# Side-chain replacements in a minibinder against a Spiruromorpha globin

The target was a globin domain-containing protein from Spiruromorpha.

Target sequence: MSHSETKAKCLKVMNESGRVGNCDAAKQDGLNFYKYMFGHHPDLRVYFKGAENFTPTDVQNSDRFAKQGNSTISNNFELFDNLLNYGINTNVEFWERFGSNASGKIQNCDFSGQRVLLAVRILINTYDDSETFKAYARETVNRHIKFKMDRTLWAKFFTLFVNNLKEHTTVDEETEKAFQQIGKEFSDECIKHTVALNLPN

Starting binder: MKKKKVKKKLKKALFKLIDEFDDGKISQEELIEKFDKKLEEALKIVPTPEFKEKVLIISRILKILIKYSKEILKAAVSIVF

This is the structural model for those sequences.
Amino acid sequence: MSHSETKAKCLKVMNESGRVGNCDAAKQDGLNFYKYMFGHHPDLRVYFKGAENFTPTDVQNSDRFAKQGNSTISNNFELFDNLLNYGINTNVEFWERFGSNASGKIQNCDFSGQRVLLAVRILINTYDDSETFKAYARETVNRHIKFKMDRTLWAKFFTLFVNNLKEHTTVDEETEKAFQQIGKEFSDECIKHTVALNLPN
Amino acid sequence: MKKKKVKKKLKKALFKLIDEFDDGKISQEELIEKFDKKLEEALKIVPTPEFKEKVLIISRILKILIKYSKEILKAAVSIVF
Repeated sequence: MSHSETKAKCLKVMNESGRVGNCDAAKQDGLNFYKYMFGHHPDLRVYFKGAENFTPTDVQNSDRFAKQGNSTISNNFELFDNLLNYGINTNVEFWERFGSNASGKIQNCDFSGQRVLLAVRILINTYDDSETFKAYARETVNRHIKFKMDRTLWAKFFTLFVNNLKEHTTVDEETEKAFQQIGKEFSDECIKHTVALNLPN
Repeated sequence: MKKKKVKKKLKKALFKLIDEFDDGKISQEELIEKFDKKLEEALKIVPTPEFKEKVLIISRILKILIKYSKEILKAAVSIVF
């Protein structure tokens, strides 16, 4: 399957269950990813300090995952939802505190589930532009250095992402293979960059 | 230093372009053209490989992000620069 075909198949599914925007349906698409993760992969809850015991229902009802900007503090492990927000973790904690009780913070908080969906859309849309795709993967690693994330987690992300989509829309075998191929090329570049930076994890 | 001043000026200029686009003062095509021009000017002053990679990322993903909100566009610029 060509890079162009791979891109097109993935975008079709993203337009059905990976929507970006401020409407309730798009916010739910982003929220669904975290519900899937907490329900089917409870071992990953450790990366979400203060939510280690959350169920999918707790995720659904929590402003934290709808907004990602709740005030309960430790943002030490914002796995994959920072792909678009290079270096924002230090500033995100500041912005969350500064406007946490306020209507003014709502615009930033509304982007948390959207950030993951946007990051995946960027990877899909740049898949036929290898230079940009790989640069984005490397920058994603750069922004996650401080979290000391296990490098094998890069490979798990797209599997989790596709399995969530399969609960909410039809993902045929060809489209699942398309997501897996993009995910493999993304994780290969992330791991290569991790090695090049001589990171210990 | 000169690099830090260049990044600050670039960010401010790109935010102004985003505001002009959001206000309807310039078209999408004008936004893309003026963005690329500002990025190219900054790269001539700071021609490091690291800065070139950031310029590449922003230049190429602008079309993807332009259909969302100005806050998303500004966040992307702030994240990269």

All structures and binding outcomes here are computational estimates, and none has been measured.

## L56H and V80D

The first mutant combined L56H in helix 3 with V80D in helix 4, and predicted binding was reduced. Binder Leu56 had rested against target Glu131, while Val80 only grazed target Arg143. The mutant could not be placed reliably on the target, so its contacts offered no explanation. The starting design remained the incumbent.

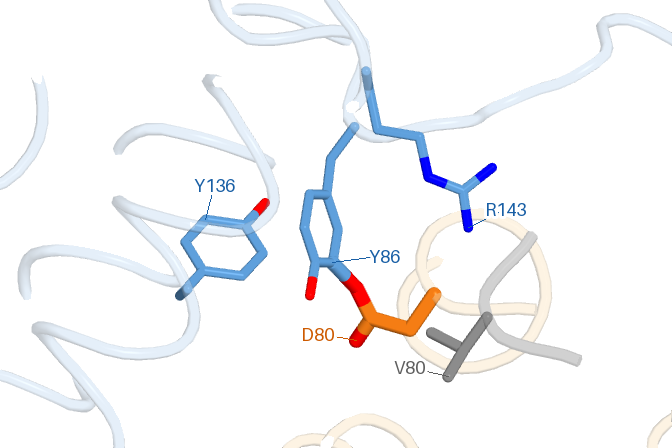
V80D near target Tyr136 and Arg143, with the old side chain gray, the new one orange and target residues blue. Throughout, dashed lines are the polar contacts of just the one model drawn; a bond that most other predictions lack is treated as absent in the text.

## A75L and I79M

With A75L and I79M, both in helix 4, predicted binding was greatly improved. Binder Ala75 had made no consistent contact, whereas leucine reached target Gln114, Arg115 and Leu118. Met79 kept isoleucine's backbone hydrogen bond to target Arg143 and added packing against Arg115, Leu118 and Ala119. As the binder shifted, its Val80 gained a backbone hydrogen bond to target Arg143 and its Arg60 lost a hydrogen bond to target Thr132.

The longer nonpolar side chains probably covered target Leu118 and the hydrocarbon stem of Arg115 better, though neither replacement was tested alone. Both were carried forward in the new incumbent.

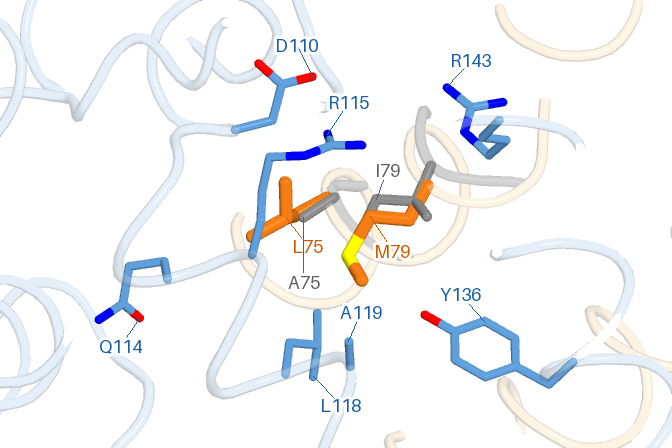
A75L and I79M near target Gln114, Arg115, Leu118 and Ala119, with the old binder laid onto the new pose.

## K12M and L75K

Predicted binding was reduced by K12M with L75K. In binder helix 1, Met12 reached target Phe77, where lysine had lacked a regular partner. Lys75 still lay against target Arg115 and Leu118, but lost Gln114 and brought a positive charge close to Arg115. That repulsion, along with the loss of binder Val80's backbone hydrogen bond, may have outweighed the added packing.

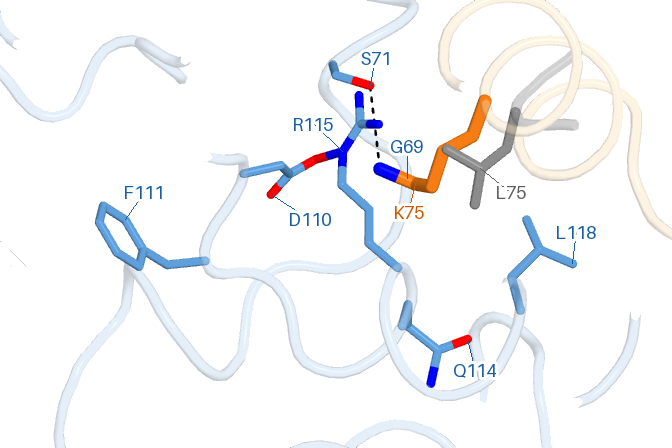
L75K beside target Gln114, Arg115 and Leu118.

## M79Q and F81Y

Pairing M79Q with F81Y greatly reduced predicted binding. Binder Gln79 stayed against target Arg115 and hydrogen-bonded to its backbone, but gave up methionine's contacts with Leu118 and Ala119. The binder's terminal residue only brushed target Arg143, whether phenylalanine or tyrosine. This suggested that a new hydrogen bond was poor compensation for lost nonpolar packing.

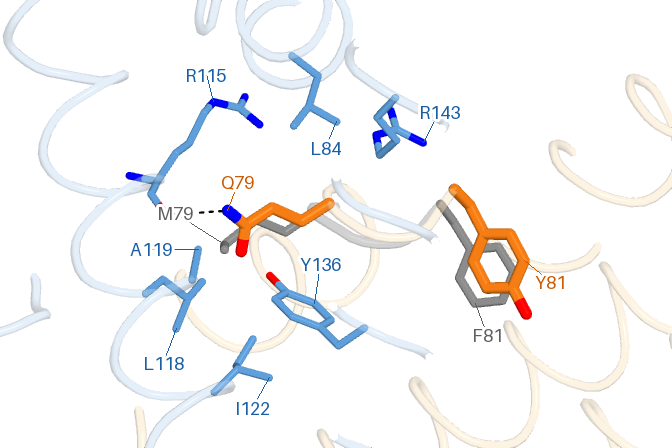
M79Q and F81Y with target Arg115, Leu118, Ala119 and Arg143.

## F15Y and M79E

For the mutant carrying F15Y and M79E, predicted binding was reduced. Position 15 in binder helix 1 had no lasting target contact in either form. Glu79 formed a salt bridge with target Arg143 but left Arg115, Leu118 and Ala119, and binder Val80 lost its backbone hydrogen bond. Even a complementary charge apparently did not make up for those losses.

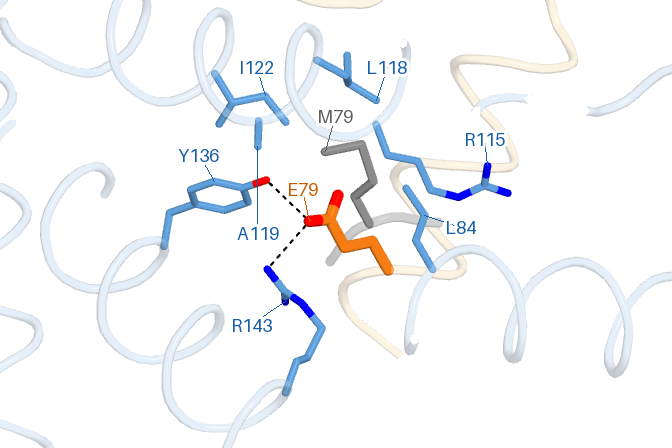
M79E among target Arg115, Leu118, Ala119 and Arg143.

## L75E and V80I

L75E and V80I together reduced predicted binding. Binder Glu75 kept contact with target Arg115 and Leu118 and made a salt bridge to the arginine, but also sat near the negative Asp110. Ile80 added packing against target Tyr136, while binder Ser78 lost its backbone hydrogen bond to target Arg143. With target charges of both signs nearby, position 75 seemed an awkward place for either glutamate or lysine.

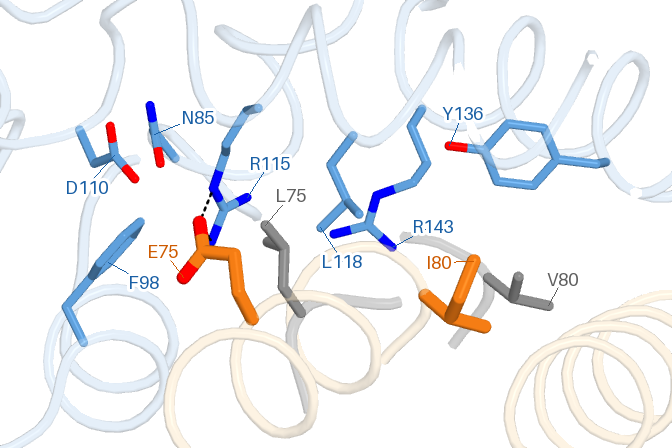
L75E and V80I with target Asp110, Arg115, Leu118 and Tyr136.

## L65W and L75I

Predicted binding was greatly reduced when L65W accompanied L75I. In binder helix 3, Leu65 had touched target Leu118, and tryptophan extended this to Arg121 and Ile122. Ile75 exchanged target Gln114 for Phe111. The binder shifted, separating its Ile72 from target Val20 and breaking its Ser78 backbone hydrogen bond. Either the bulky indole or isoleucine's branching near the backbone could have disturbed the fit.

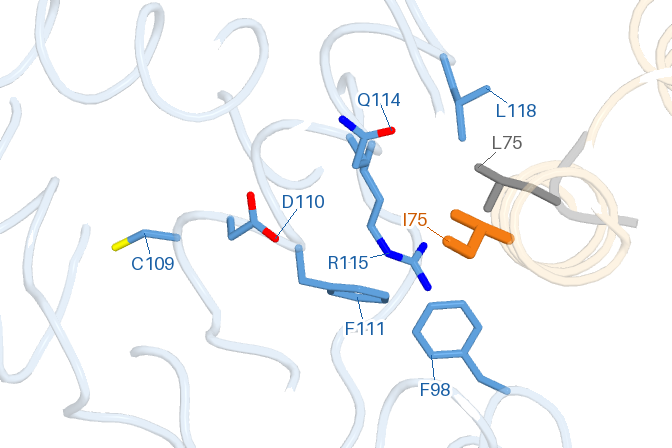
L75I near target Phe111, Gln114, Arg115 and Leu118.

## I57Q and L75H

The next mutant, I57Q with L75H, showed greatly reduced predicted binding. Binder Ile57 had nestled against target Ala135, Tyr136 and Glu139, and Leu75 against target Gln114, Arg115 and Leu118. No trustworthy bound arrangement emerged. Making both positions more polar plausibly weakened the hold of helices 3 and 4 at once.

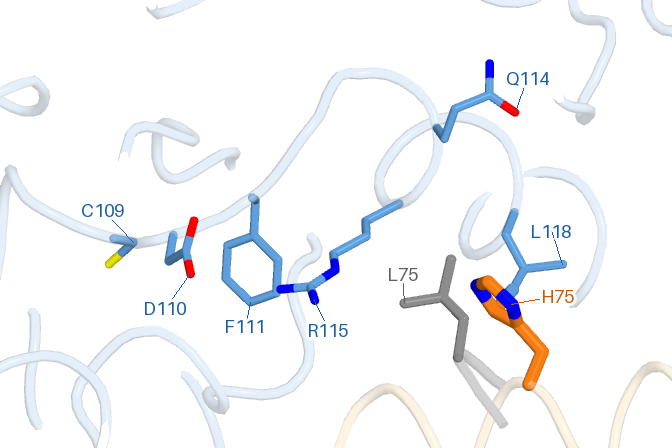
L75H alongside target Gln114, Arg115 and Leu118.

## E71M and M79Y

E71M plus M79Y sharply reduced predicted binding. Binder Glu71 had scarcely reached target Asn22, whereas methionine met Phe111. Tyr79 lay against target Tyr136 and Arg143 and hydrogen-bonded to Thr140, leaving the patch that Met79 had covered. Binder Leu65 and Leu75 both lost target Leu118, so the new contacts may have come at the expense of more useful ones.

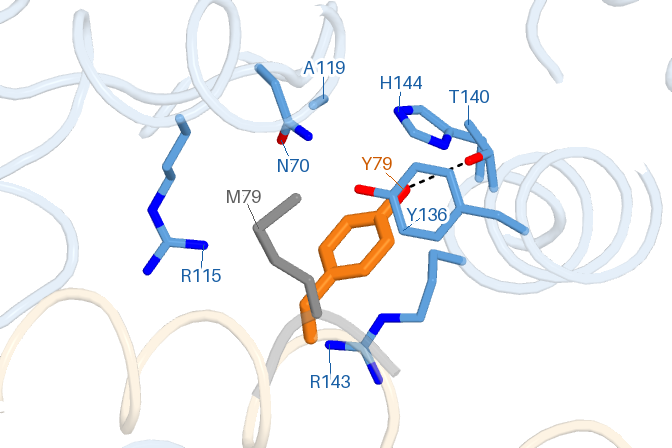
M79Y with target Arg115, Tyr136, Thr140 and Arg143.

## S78Y and F81H

After the replacements S78Y and F81H, predicted binding was reduced. Binder Ser78 had made a backbone hydrogen bond to target Arg143, which tyrosine merely skimmed. Position 81 remained marginal as histidine. Binder Val80 also lost its bond to that arginine, illustrating how side-chain replacements can disrupt backbone contacts, presumably by moving the helix.

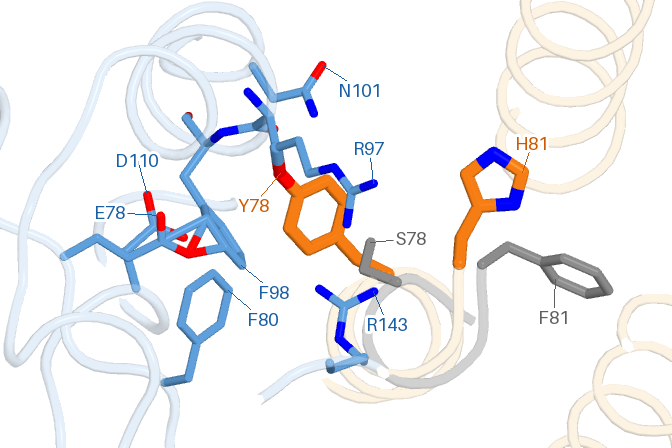
S78Y and F81H with target Phe80, Phe98 and Arg143.

## I57K and L65M

Two helix 3 replacements, I57K and L65M, greatly reduced predicted binding. Binder Ile57 had covered target Ala135, Tyr136 and Glu139, and Leu65 had met target Leu118. The mutant's placement was too uncertain to assign new contacts. Putting a charge at the packed position 57 was the more drastic change, although Met65 could also have contributed.

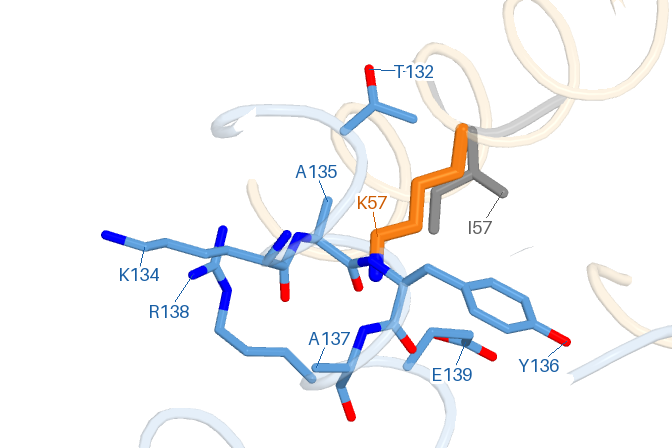
I57K near target Ala135, Tyr136 and Glu139, with the mutant laid onto the earlier design's pose.

## I64N and M79Y

Combining I64N with M79Y left predicted binding greatly reduced. Position 64 in binder helix 3 touched target Asn125 as either isoleucine or asparagine. Tyr79 again abandoned target Arg115, Leu118 and Ala119, settling against Tyr136 and Arg143 and hydrogen-bonding to Thr140. Two large losses with different partner replacements pointed toward tyrosine fitting poorly here, without isolating its effect.

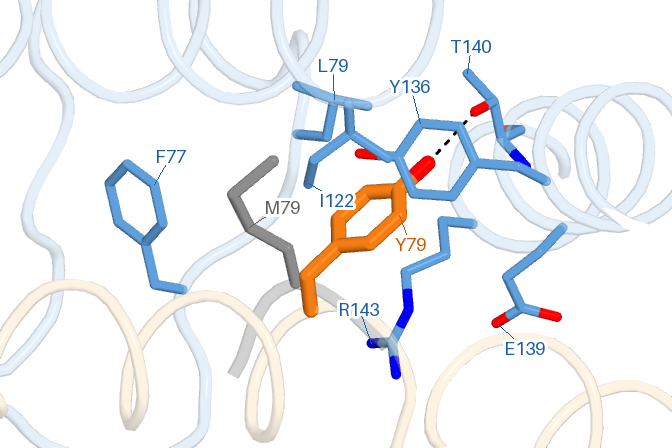
M79Y beside target Tyr136, Thr140 and Arg143.

## E53D and V80I

With E53D and V80I, predicted binding was improved. In binder helix 3, the shorter Asp53 preserved glutamate's salt bridge to target Arg138 and added contact with Ala135. Ile80 retained valine's backbone hydrogen bond to target Arg143 and reached Tyr136.

Both replacements thus added packing while keeping a polar interaction, which may explain the gain. V80I had also appeared in a losing mutant with L75E, so its own contribution remained uncertain. Both were carried forward in the new incumbent.

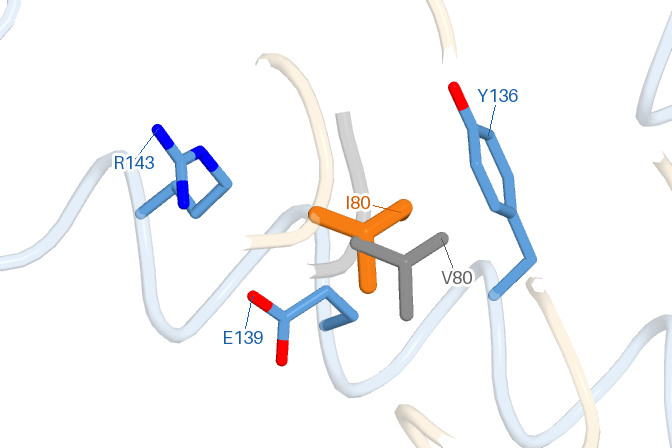
V80I near target Tyr136, Glu139 and Arg143.

## K11H and I57R

Against this incumbent, K11H with I57R greatly reduced predicted binding. Lys11 in binder helix 1 had held no steady target partner, whereas Ile57 had still covered target Ala135, Tyr136 and Glu139. As with glutamine and lysine at position 57, no reliable complex was predicted, consistent with a need for a nonpolar side chain there.

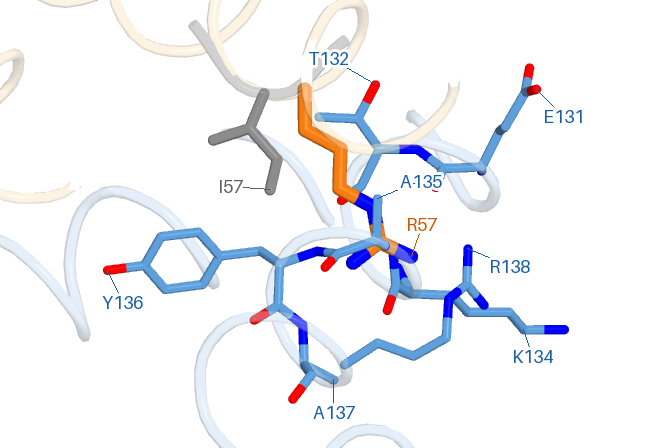
I57R near target Ala135, Tyr136 and Arg138, with the mutant laid onto the earlier design's pose.

## K74M and L75F

Predicted binding was greatly reduced for K74M with L75F. Binder position 74 made no consistent contact before or after. Phe75 kept only target Arg115, losing Gln114 and Leu118. The binder's Ile72, Ser78 and Met79 also lost their links to target Val20, Arg143 and Arg115, respectively. The rigid ring probably could not settle where leucine had.

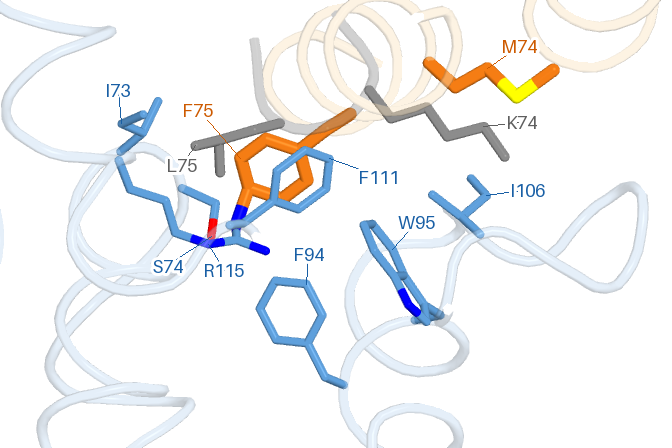
K74M and L75F with target Ile73, Phe111 and Arg115.

## The best design and what the target wants

The best design carried E53D, A75L, I79M and V80I, and its predicted binding was greatly improved over the start, with a confidently modelled interface.

Final binder: MKKKKVKKKLKKALFKLIDEFDDGKISQEELIEKFDKKLEEALKIVPTPEFKDKVLIISRILKILIKYSKEILKLAVSMIF

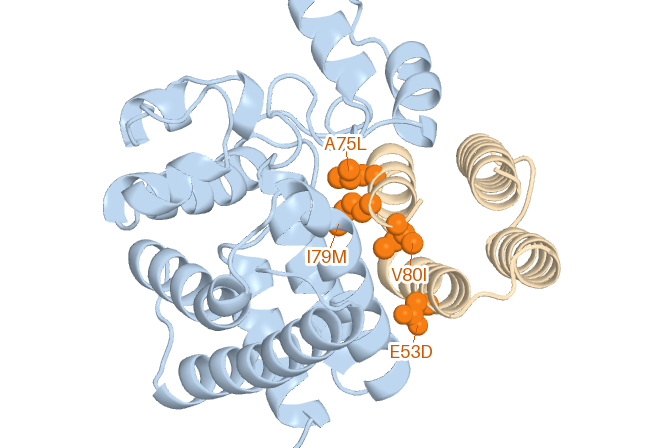
The final complex, with the target pale blue, the binder pale orange and side chains that differ from the start as orange spheres.

The predictions favored nonpolar, non-aromatic side chains over target Arg115 and Leu118, namely leucine at binder position 75 and methionine at 79. They also favored keeping binder Ile57 against target Ala135, Tyr136 and Glu139, with Ile80 meeting the same tyrosine. Around this packing, binder Asp53, Lys54 and Arg60 paired with target Arg138, Glu139 and Asp129, respectively, while the backbone of binder residues 78 to 80 held target Arg143.

Because replacements always came in pairs, these preferences are inferences. On that basis, the predictions favored avoiding polar or charged residues at binder positions 57, 75 and 79, aromatic rings at 75, 78 and 79, and new contacts that pull helix 4 away from target Leu118 or Arg143.